# Fitting a minibinder to the loops of a DinB-like protein

How does a small helical protein grip a surface made largely of loops? This site, on a DinB-like domain-containing protein from the Terrabacteria group, presented aromatic rings, prolines and glycines alongside histidines and charged groups. A binder had to cover the nonpolar patches while accommodating the polar atoms between them.

The target sequence: MQVNWHAEVSAQLTWYWDHVFRPSLEGLTDEEYLWEPVGNCWTVRPAGNGAFRCDWSWPTPTPPPFTTIAWRLCHLGANVMGIRANQHFGDGALTIEGIRWPGRAKDAVDFVEQAYRDWTSGVAALDEAGLARRSGYYEGPFSDQPLATLVLHVNREVVHHAAGIAQLRELYRDRRTIIPPPRPH

The starting binder, with three helices and a looping tail: SEDDEDKDAFEGWLELLKLIRKSGLSEEEADKLVRDFWKKVRKKMPAKNYKRFVSQFALGNPDGDSPFL

Co-folded model of the target and the binder:
Amino acid sequence: MQVNWHAEVSAQLTWYWDHVFRPSLEGLTDEEYLWEPVGNCWTVRPAGNGAFRCDWSWPTPTPPPFTTIAWRLCHLGANVMGIRANQHFGDGALTIEGIRWPGRAKDAVDFVEQAYRDWTSGVAALDEAGLARRSGYYEGPFSDQPLATLVLHVNREVVHHAAGIAQLRELYRDRRTIIPPPRPH
Amino acid sequence: SEDDEDKDAFEGWLELLKLIRKSGLSEEEADKLVRDFWKKVRKKMPAKNYKRFVSQFALGNPDGDSPFL
Repeated sequence: MQVNWHAEVSAQLTWYWDHVFRPSLEGLTDEEYLWEPVGNCWTVRPAGNGAFRCDWSWPTPTPPPFTTIAWRLCHLGANVMGIRANQHFGDGALTIEGIRWPGRAKDAVDFVEQAYRDWTSGVAALDEAGLARRSGYYEGPFSDQPLATLVLHVNREVVHHAAGIAQLRELYRDRRTIIPPPRPH
Repeated sequence: SEDDEDKDAFEGWLELLKLIRKSGLSEEEADKLVRDFWKKVRKKMPAKNYKRFVSQFALGNPDGDSPFL
């Protein structure tokens, strides 16, 4: 039996999305979306005139900041899939500066769903020869890697952040029973 | 310092992308500039620091791409 690696790599993401991740977002409220369980989180914040911004700096602070559900959804919708889909499969006009960051849970779900559709439709239009081509200059230091490496990276990023969101949702559900730290003097 | 070199490299990358976006370069020309840029960054950094830097860059967040996995 020959393996259709395009189908296998694509299905890894699409099966996970349909059966695990998208269902896990049902009932997400704005309070939960923005919940900061610890100080100094990276999250989505008001930026004036009804706009929002997503926390970010380079290099990443030490220790790395805790990330909220809002930050993780926005990271998936912008950095992981949305901008990449536009760069690799669209006109390349979408930049980080052009992102309208979602301040509310419903808008974030719509945002990440649109990015997911843009990314997965672009990948679905490839064949195995397309997956073997170089990722190209948008991917910076990884520009010489096969596009398949990028597709596998996106799959990994979605699984990773989706698991973080699921964990945060469990913590939020049970937040009234979280054991507090010892009080400082 | 390491943090200053990382910031310089990242800022240089952002400026290169802006230049490419407005320049009308072919993909081949853009690929060459980007390849040459990252070769220079790699030469300036110790291999351990370069790996850490590009891991954070390419993967774009502190949680998903931590090198301790």

Nothing was measured experimentally; all structures and binding effects were computational predictions. A script chose the replacements, and each variant was compared with the parent sequence, the best design up to that point.

## The front helices and the tail

We began with D6→M and D63→I. Binder D6 had grazed target W58 and P59, and binder D63 had grazed target H160. Incorporating the pair was predicted to boost affinity, and it became the parent sequence. The binder repositioned, with M6 against target P59 and I63 making no lasting contact, while binder A58 lost its backbone hydrogen bond to target R84. Methionine plausibly suited a proline ring better than aspartate did, though either replacement could have contributed.

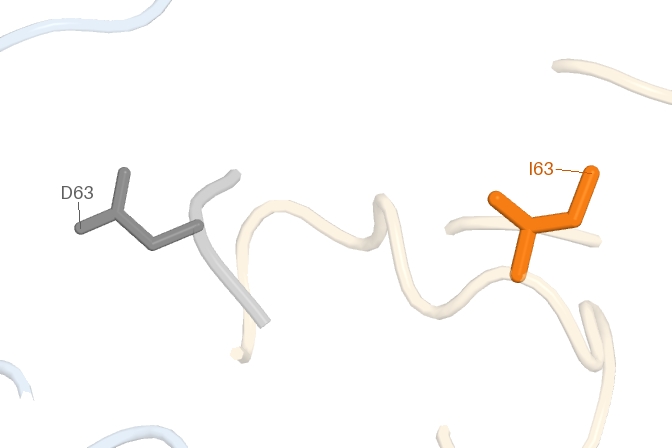
D63→I, with the old binder overlaid on the new pose, the old side chain gray and the new orange; target residues, blue in close-ups, were too distant to draw. Each close-up shows one of several predicted models, with close polar atoms joined by dashes; the text goes by what most predictions agree on, which may be fewer bonds.

Next came W13→F, F68→L and L69→V. Binder W13 had rested on target G140, while the two tail residues had brushed target E157 and H161. Our model estimated that binding hardly changed, so the parent sequence stayed. In a shifted pose, F13 still covered target G140 and the tail pair lost touch. Apparently a smaller ring could serve at position 13.

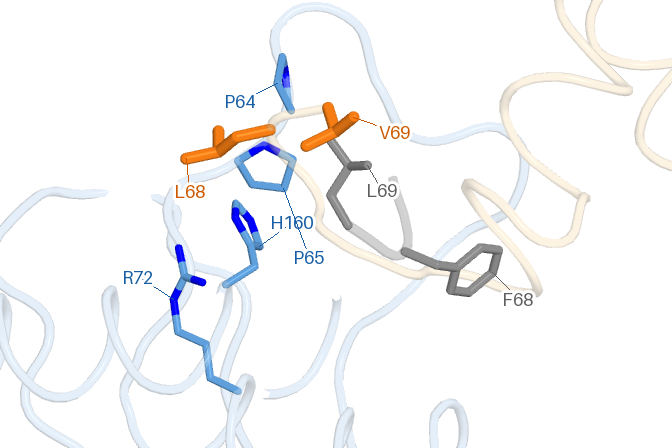
F68→L and L69→V near target P64, P65, R72 and H160, with the old binder overlaid on the new pose.

Another variant combined F10→L, W13→Y, D31→N and W38→F. Binder F10 had lain against target W56 and W58, and the binder's tryptophans against target G140, with W38 also reaching P141. Binder D31 had paired with target R134 and hydrogen-bonded to the Y137 backbone. This variant gained predicted affinity and was carried forward. As the pose adjusted, Y13 formed hydrogen bonds to the backbone of target Y137, Y138 and G140. Binder N31 gave up the salt bridge but kept the backbone bond, L10 retained target W58, and F38 retained G140 and P141. Tyrosine's hydroxyl offered an attractive explanation, although no replacement was isolated.

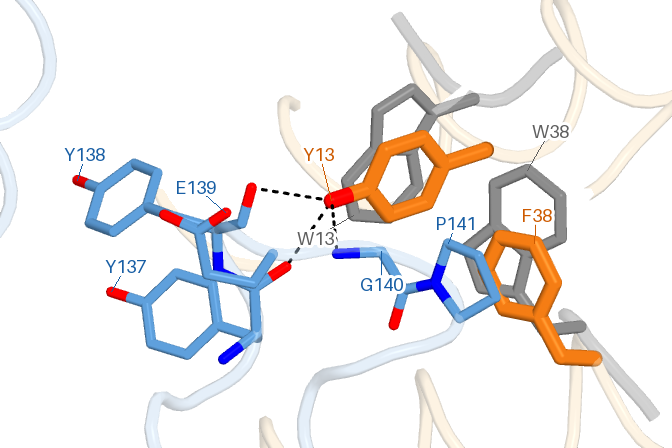
W13→Y and W38→F beside the target loop from Y137 to P141.

D3→N and A30→G followed. Binder D3 had skimmed target P59, and A30 had leaned on target Y137. Incorporating both was expected to raise affinity, giving a new parent sequence. Binder N3 settled onto target P59 and K7 onto W58, while G30 nearly let go of Y137. A neutral amide may have been easier to place against proline than a carboxylate.

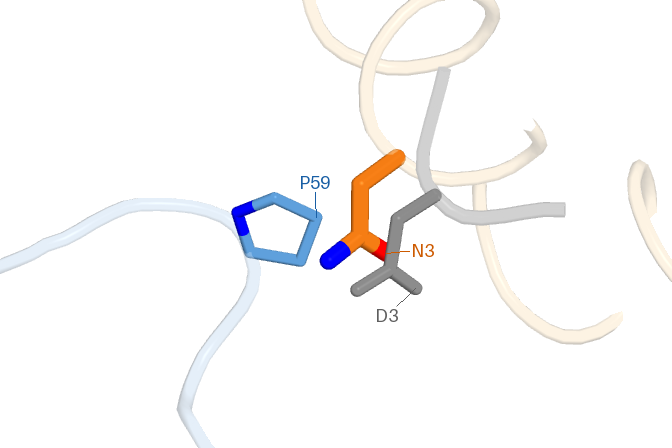
D3→N next to target P59.

## The tail and the target's histidines

We then examined K40→R and D65→L. Binder K40 had no persistent partner, whereas D65 hydrogen-bonded to target H75 and H161 but sat near the like charge of E157. Our model estimated little change in binding, and neither was kept. Binder R40 remained unengaged, and L65 only brushed the two histidines. Relief from repulsion perhaps offset the lost hydrogen bonds.

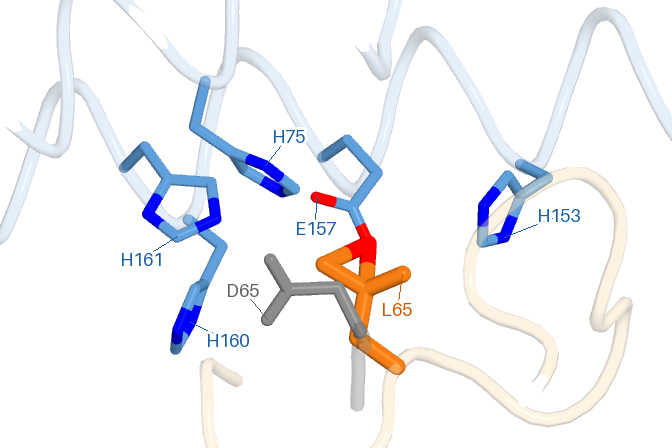
D65→L with target H75, H153, E157, H160 and H161.

The next pair was L59→D and L69→V. Binder L59 had nestled against target F142, L150 and H153, and L69 had grazed target N79 and R84. The variant kept roughly the same predicted affinity and was set aside. In a new pose, D59 scarcely reached the target, while V69 found target C54 and W56. The tail seemed able to trade one set of contacts for another.

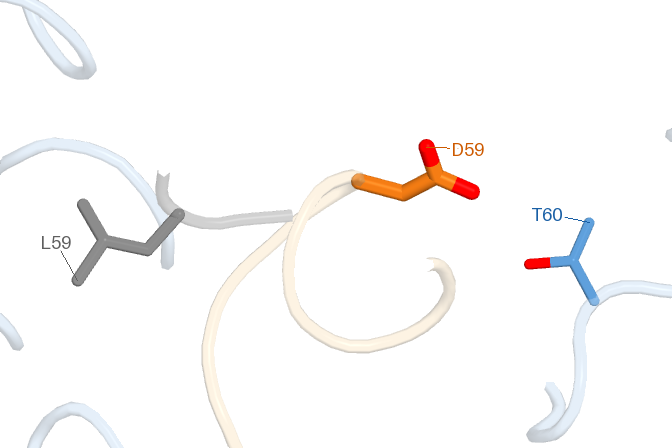
L59→D near target T60, with the old binder overlaid on the new pose.

L59→D was also combined with D65→L, replacing both that nonpolar contact and the partner of target H75 and H161. Incorporating them was predicted to leave affinity much as it was, so the parent sequence stood. The binder moved, and D59 formed a salt bridge with target R84 and a hydrogen bond to H153, albeit near E157. Binder L65 disengaged. The gains and losses may have balanced.

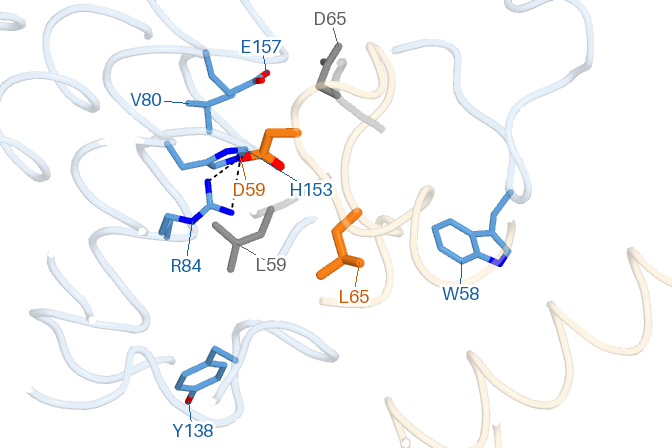
L59→D and D65→L among target V80, R84, H153 and E157, with the old binder overlaid on the new pose.

D65→L appeared again with R21→K; binder R21 had touched target G92 and hydrogen-bonded to its backbone. Our model estimated essentially unchanged binding, and the pair was dropped. Binder L65 again lacked a partner, while K21 preserved the backbone bond, suggesting that either basic side chain could donate it.

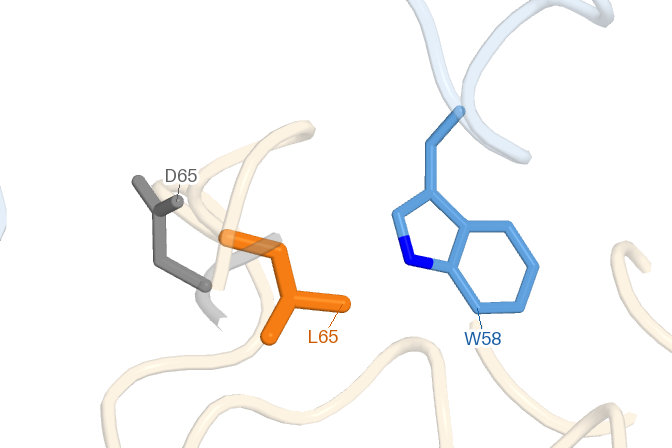
D65→L near target W58, with the old binder overlaid on the new pose.

Then R35→D joined L59→D and D65→L. Binder R35 had formed a salt bridge with target D144, but lay close to the positive R134. This variant gained affinity in the prediction, and all three replacements entered the parent sequence. In the altered pose, binder D35 paired with target R134 and hydrogen-bonded to S143, D59 again engaged R84 and H153, and L65 stayed free. Since the other two replacements together had been neutral, the comparison pointed to R35→D, at least in this background. It probably helped by turning repulsion from target R134 into attraction.

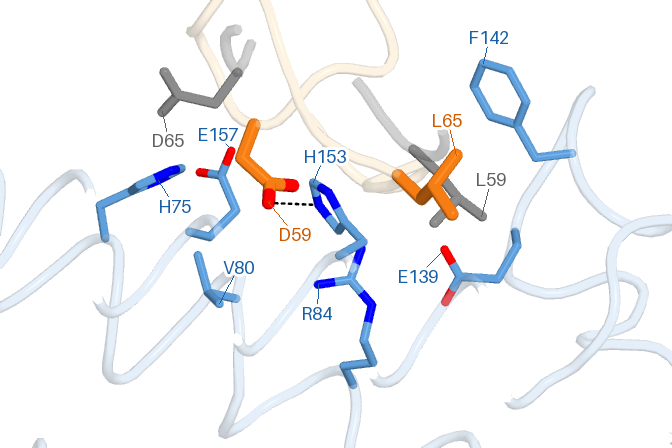
L59→D and D65→L amid target H75, V80, R84, F142, H153 and E157, with the old binder overlaid on the new pose.

## The helices along the target's aromatic loops

M6→E and F57→I altered binder residues that lay against target W58 and P59, and against P141, respectively. Incorporating them was predicted to reduce affinity, and the parent sequence was retained. The pose moved: I57 still met target P141, but E6 barely reached W58, and binder K7 lost P59. A carboxylate likely suited those rings poorly, although the branched isoleucine could also have mattered.

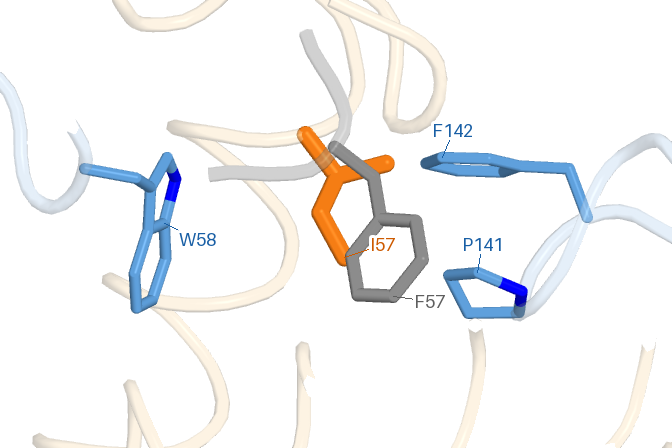
F57→I with target W58, P141 and F142.

M6→Y changed the same methionine, this time with N31→E. Binder N31 had touched target R134 and hydrogen-bonded to the Y137 backbone. Our model estimated sharply diminished binding, so both were discarded. After a shift, Y6 contacted target W58 and P59, and E31 gained a salt bridge to R134 but lost the backbone bond. Aspartate and asparagine had both made that bond, so glutamate may have been too long; tyrosine's bulk remained another suspect.

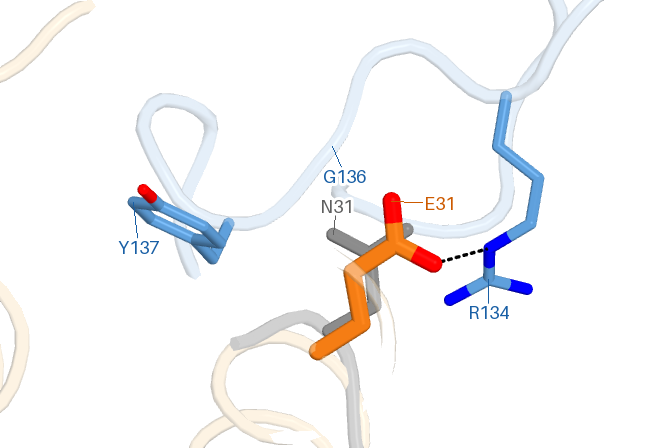
N31→E beside target R134, G136 and Y137.

Next were N49→L and F57→M. Binder N49 had no regular target contact, and F57 rested on target P141. The variant gained computed affinity and became the parent sequence. Binder L49 remained out of contact, M57 stayed on target P141, and D59 lost V80. These contacts did not explain the gain.

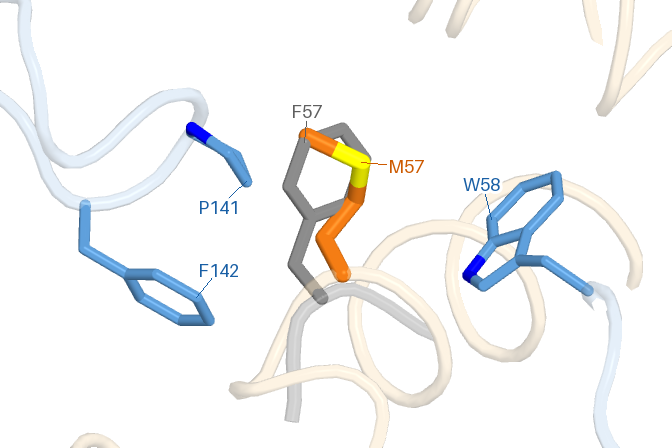
F57→M with target W58, P141 and F142.

N31→I and F38→I replaced the binder's amide at the target Y137 backbone and its ring over G140 and P141. Incorporating them was expected to cut affinity greatly, and the parent sequence stayed. Both isoleucines touched the target in a shifted pose, but I31 could not supply the side-chain hydrogen bond, and binder D35 lost its bonds to target R134 and S143. Disruption of this polar cluster was a plausible cause, though losing the ring may have added to it.

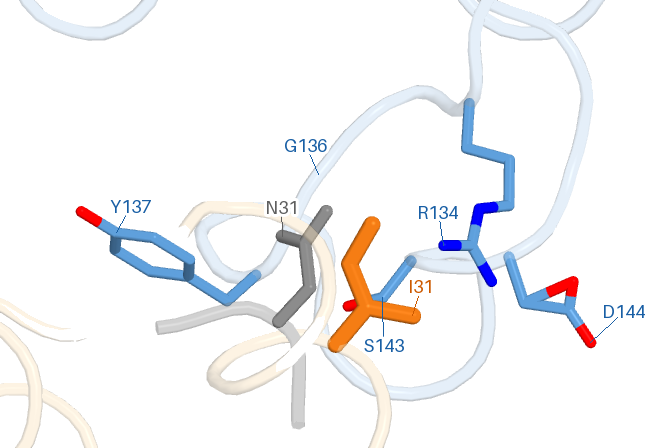
N31→I among target R134, G136, Y137, S143 and D144.

R21→E, V34→F and F68→T came together. Binder R21 had bonded to the backbone of target D91 and G92, V34 had covered Y137 and G140, and F68 had by now settled on F142, Q145 and T149. Our model estimated far weaker binding, and none was kept. The binder moved: E21 bonded to target Y138 instead, F34 lost G140, and T68 only grazed W56. Glutamate could not donate to backbone carbonyls, and phenylalanine may have crowded the loop, but their effects were not separated.

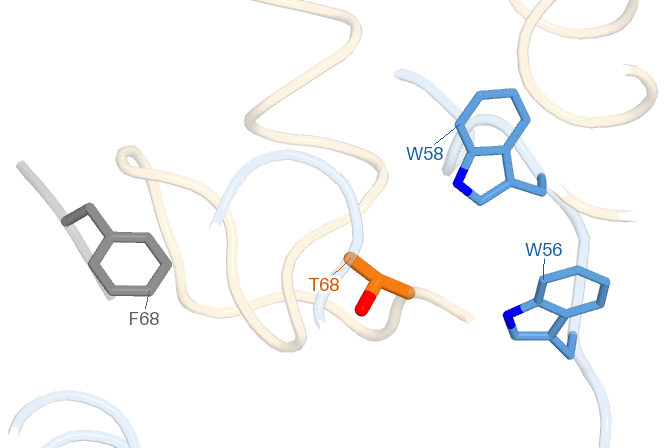
F68→T near target W56 and W58, with the old binder overlaid on the new pose.

D35→Y and F38→Y changed the binder's partner for target R134 and S143 and its ring over G140 and P141. This variant lost predicted affinity and was not adopted. Binder Y38 kept the ring contacts, while Y35 touched target R134, S143 and D144 and hydrogen-bonded to the arginine. A neutral hydroxyl was probably a poor substitute for the salt bridge, though the added hydroxyl at position 38 could have shared the cost.

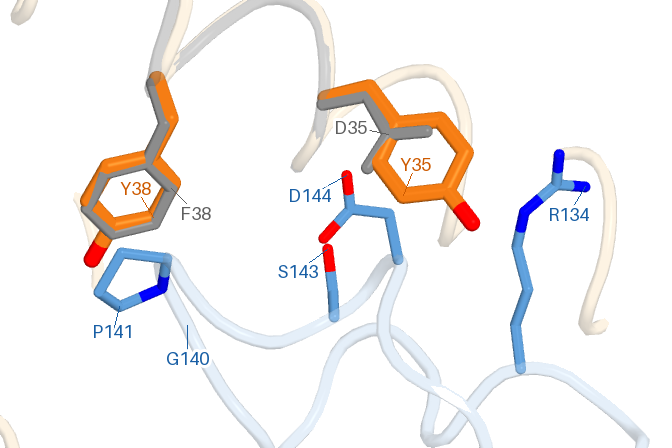
D35→Y and F38→Y with target R134, G140, P141, S143 and D144.

## Where the third helix meets the tail

We turned to Q56→V and G60→V. Binder Q56 had lain on target W58 and P59 and hydrogen-bonded to W58 and T60; G60 had no stable partner. Incorporating the valines was predicted to lower affinity, so the parent sequence remained. In a changed pose, V56 retained target W58 and P59 but lost T60, and V60 just brushed W58. Branched side chains may have constrained the exit from the helix.

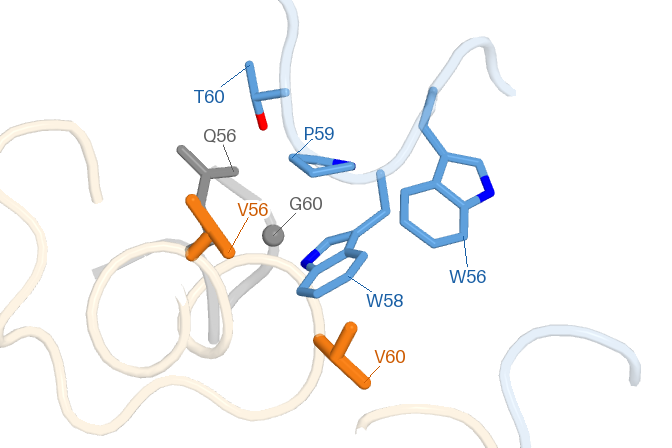
Q56→V and G60→V beside target W56, W58, P59 and T60.

Q56→S replaced that glutamine alongside L65→N, S66→V and F68→S. Of those three binder tail residues, only F68 had steady contacts, with target F142, Q145 and T149. Our model estimated about the same binding, and the variant was not retained. The pose shifted, S56 held target W58 without T60, and the new tail residues made little or no contact. Neither the T60 bonds nor the ring at position 68 therefore appeared essential.

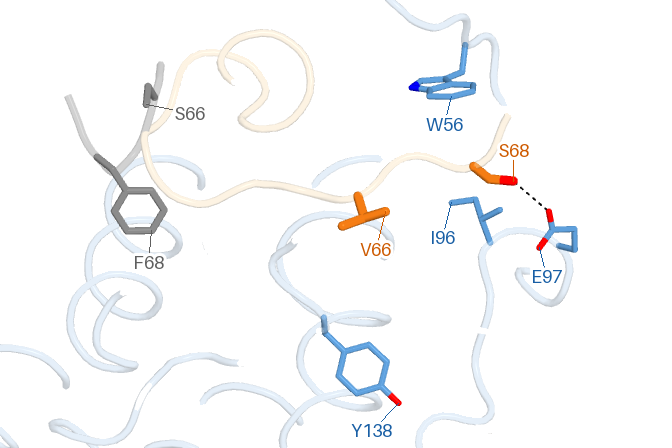
F68→S and S66→V near target W56, I96, E97 and Y138, with the old binder overlaid on the new pose.

I20→Y, P62→L and F68→E changed binder residues resting on target Y137, on W42 and W71, and on the F142 patch, respectively. The variant lost computed affinity, leaving the parent sequence in place. The binder repositioned, with Y20 still on target Y137, L62 moved to W56 and W58, and E68 unengaged. Proline may have helped shape the tail, although no replacement was tested alone.

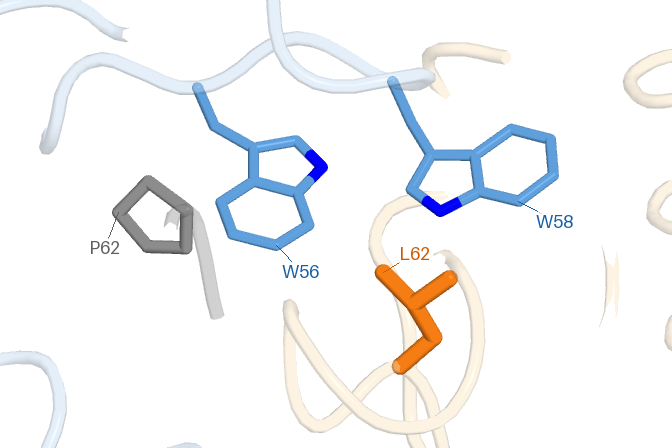
P62→L near target W56 and W58, with the old binder overlaid on the new pose.

## What the target asked of a binder

The best design was the parent sequence established by N49→L and F57→M. It was predicted to bind far better than the start, with a confidently modelled interface.

Its sequence: SENDEMKDALEGYLELLKLIRKSGLSEEEGNKLVDDFFKKVRKKMPAKLYKRFVSQMADGNPIGLSPFL

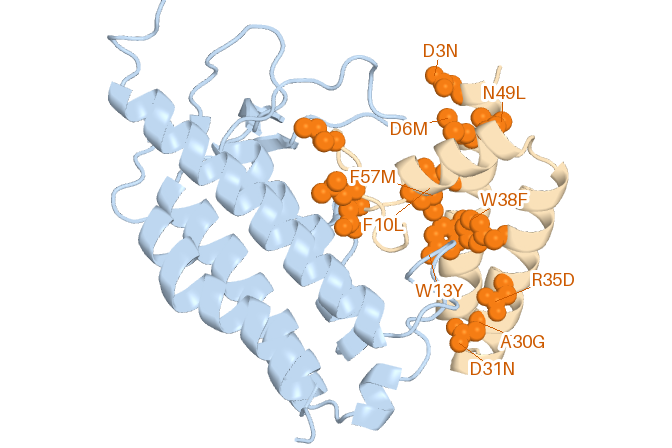
The final complex, with the target pale blue, the binder pale orange and side chains differing from the start as orange spheres.

The predictions favored nonpolar cover for two target patches. Binder M6, L10 and F53 met target W58, with N3 and K7 reaching P59. Binder L17, I20, V34, F38, V54 and M57 lined the target loop from Y137 to F142.

They also favored well-placed polar groups: tyrosine at binder position 13 and a short amide at 31 for that loop's backbone, a basic donor at 21 for the target G92 backbone, and aspartate at 35 for target R134, the most clearly isolated gain. The tail was more forgiving, though variants replacing G60 or P62 were predicted to bind less well.

With the caution that replacements came in groups, the predictions argued against acidic residues at binder positions 6 and 21, bulk at 34, losing the negative charge at 35, and any side chain at 31 that gave up the hydrogen bond to the target backbone.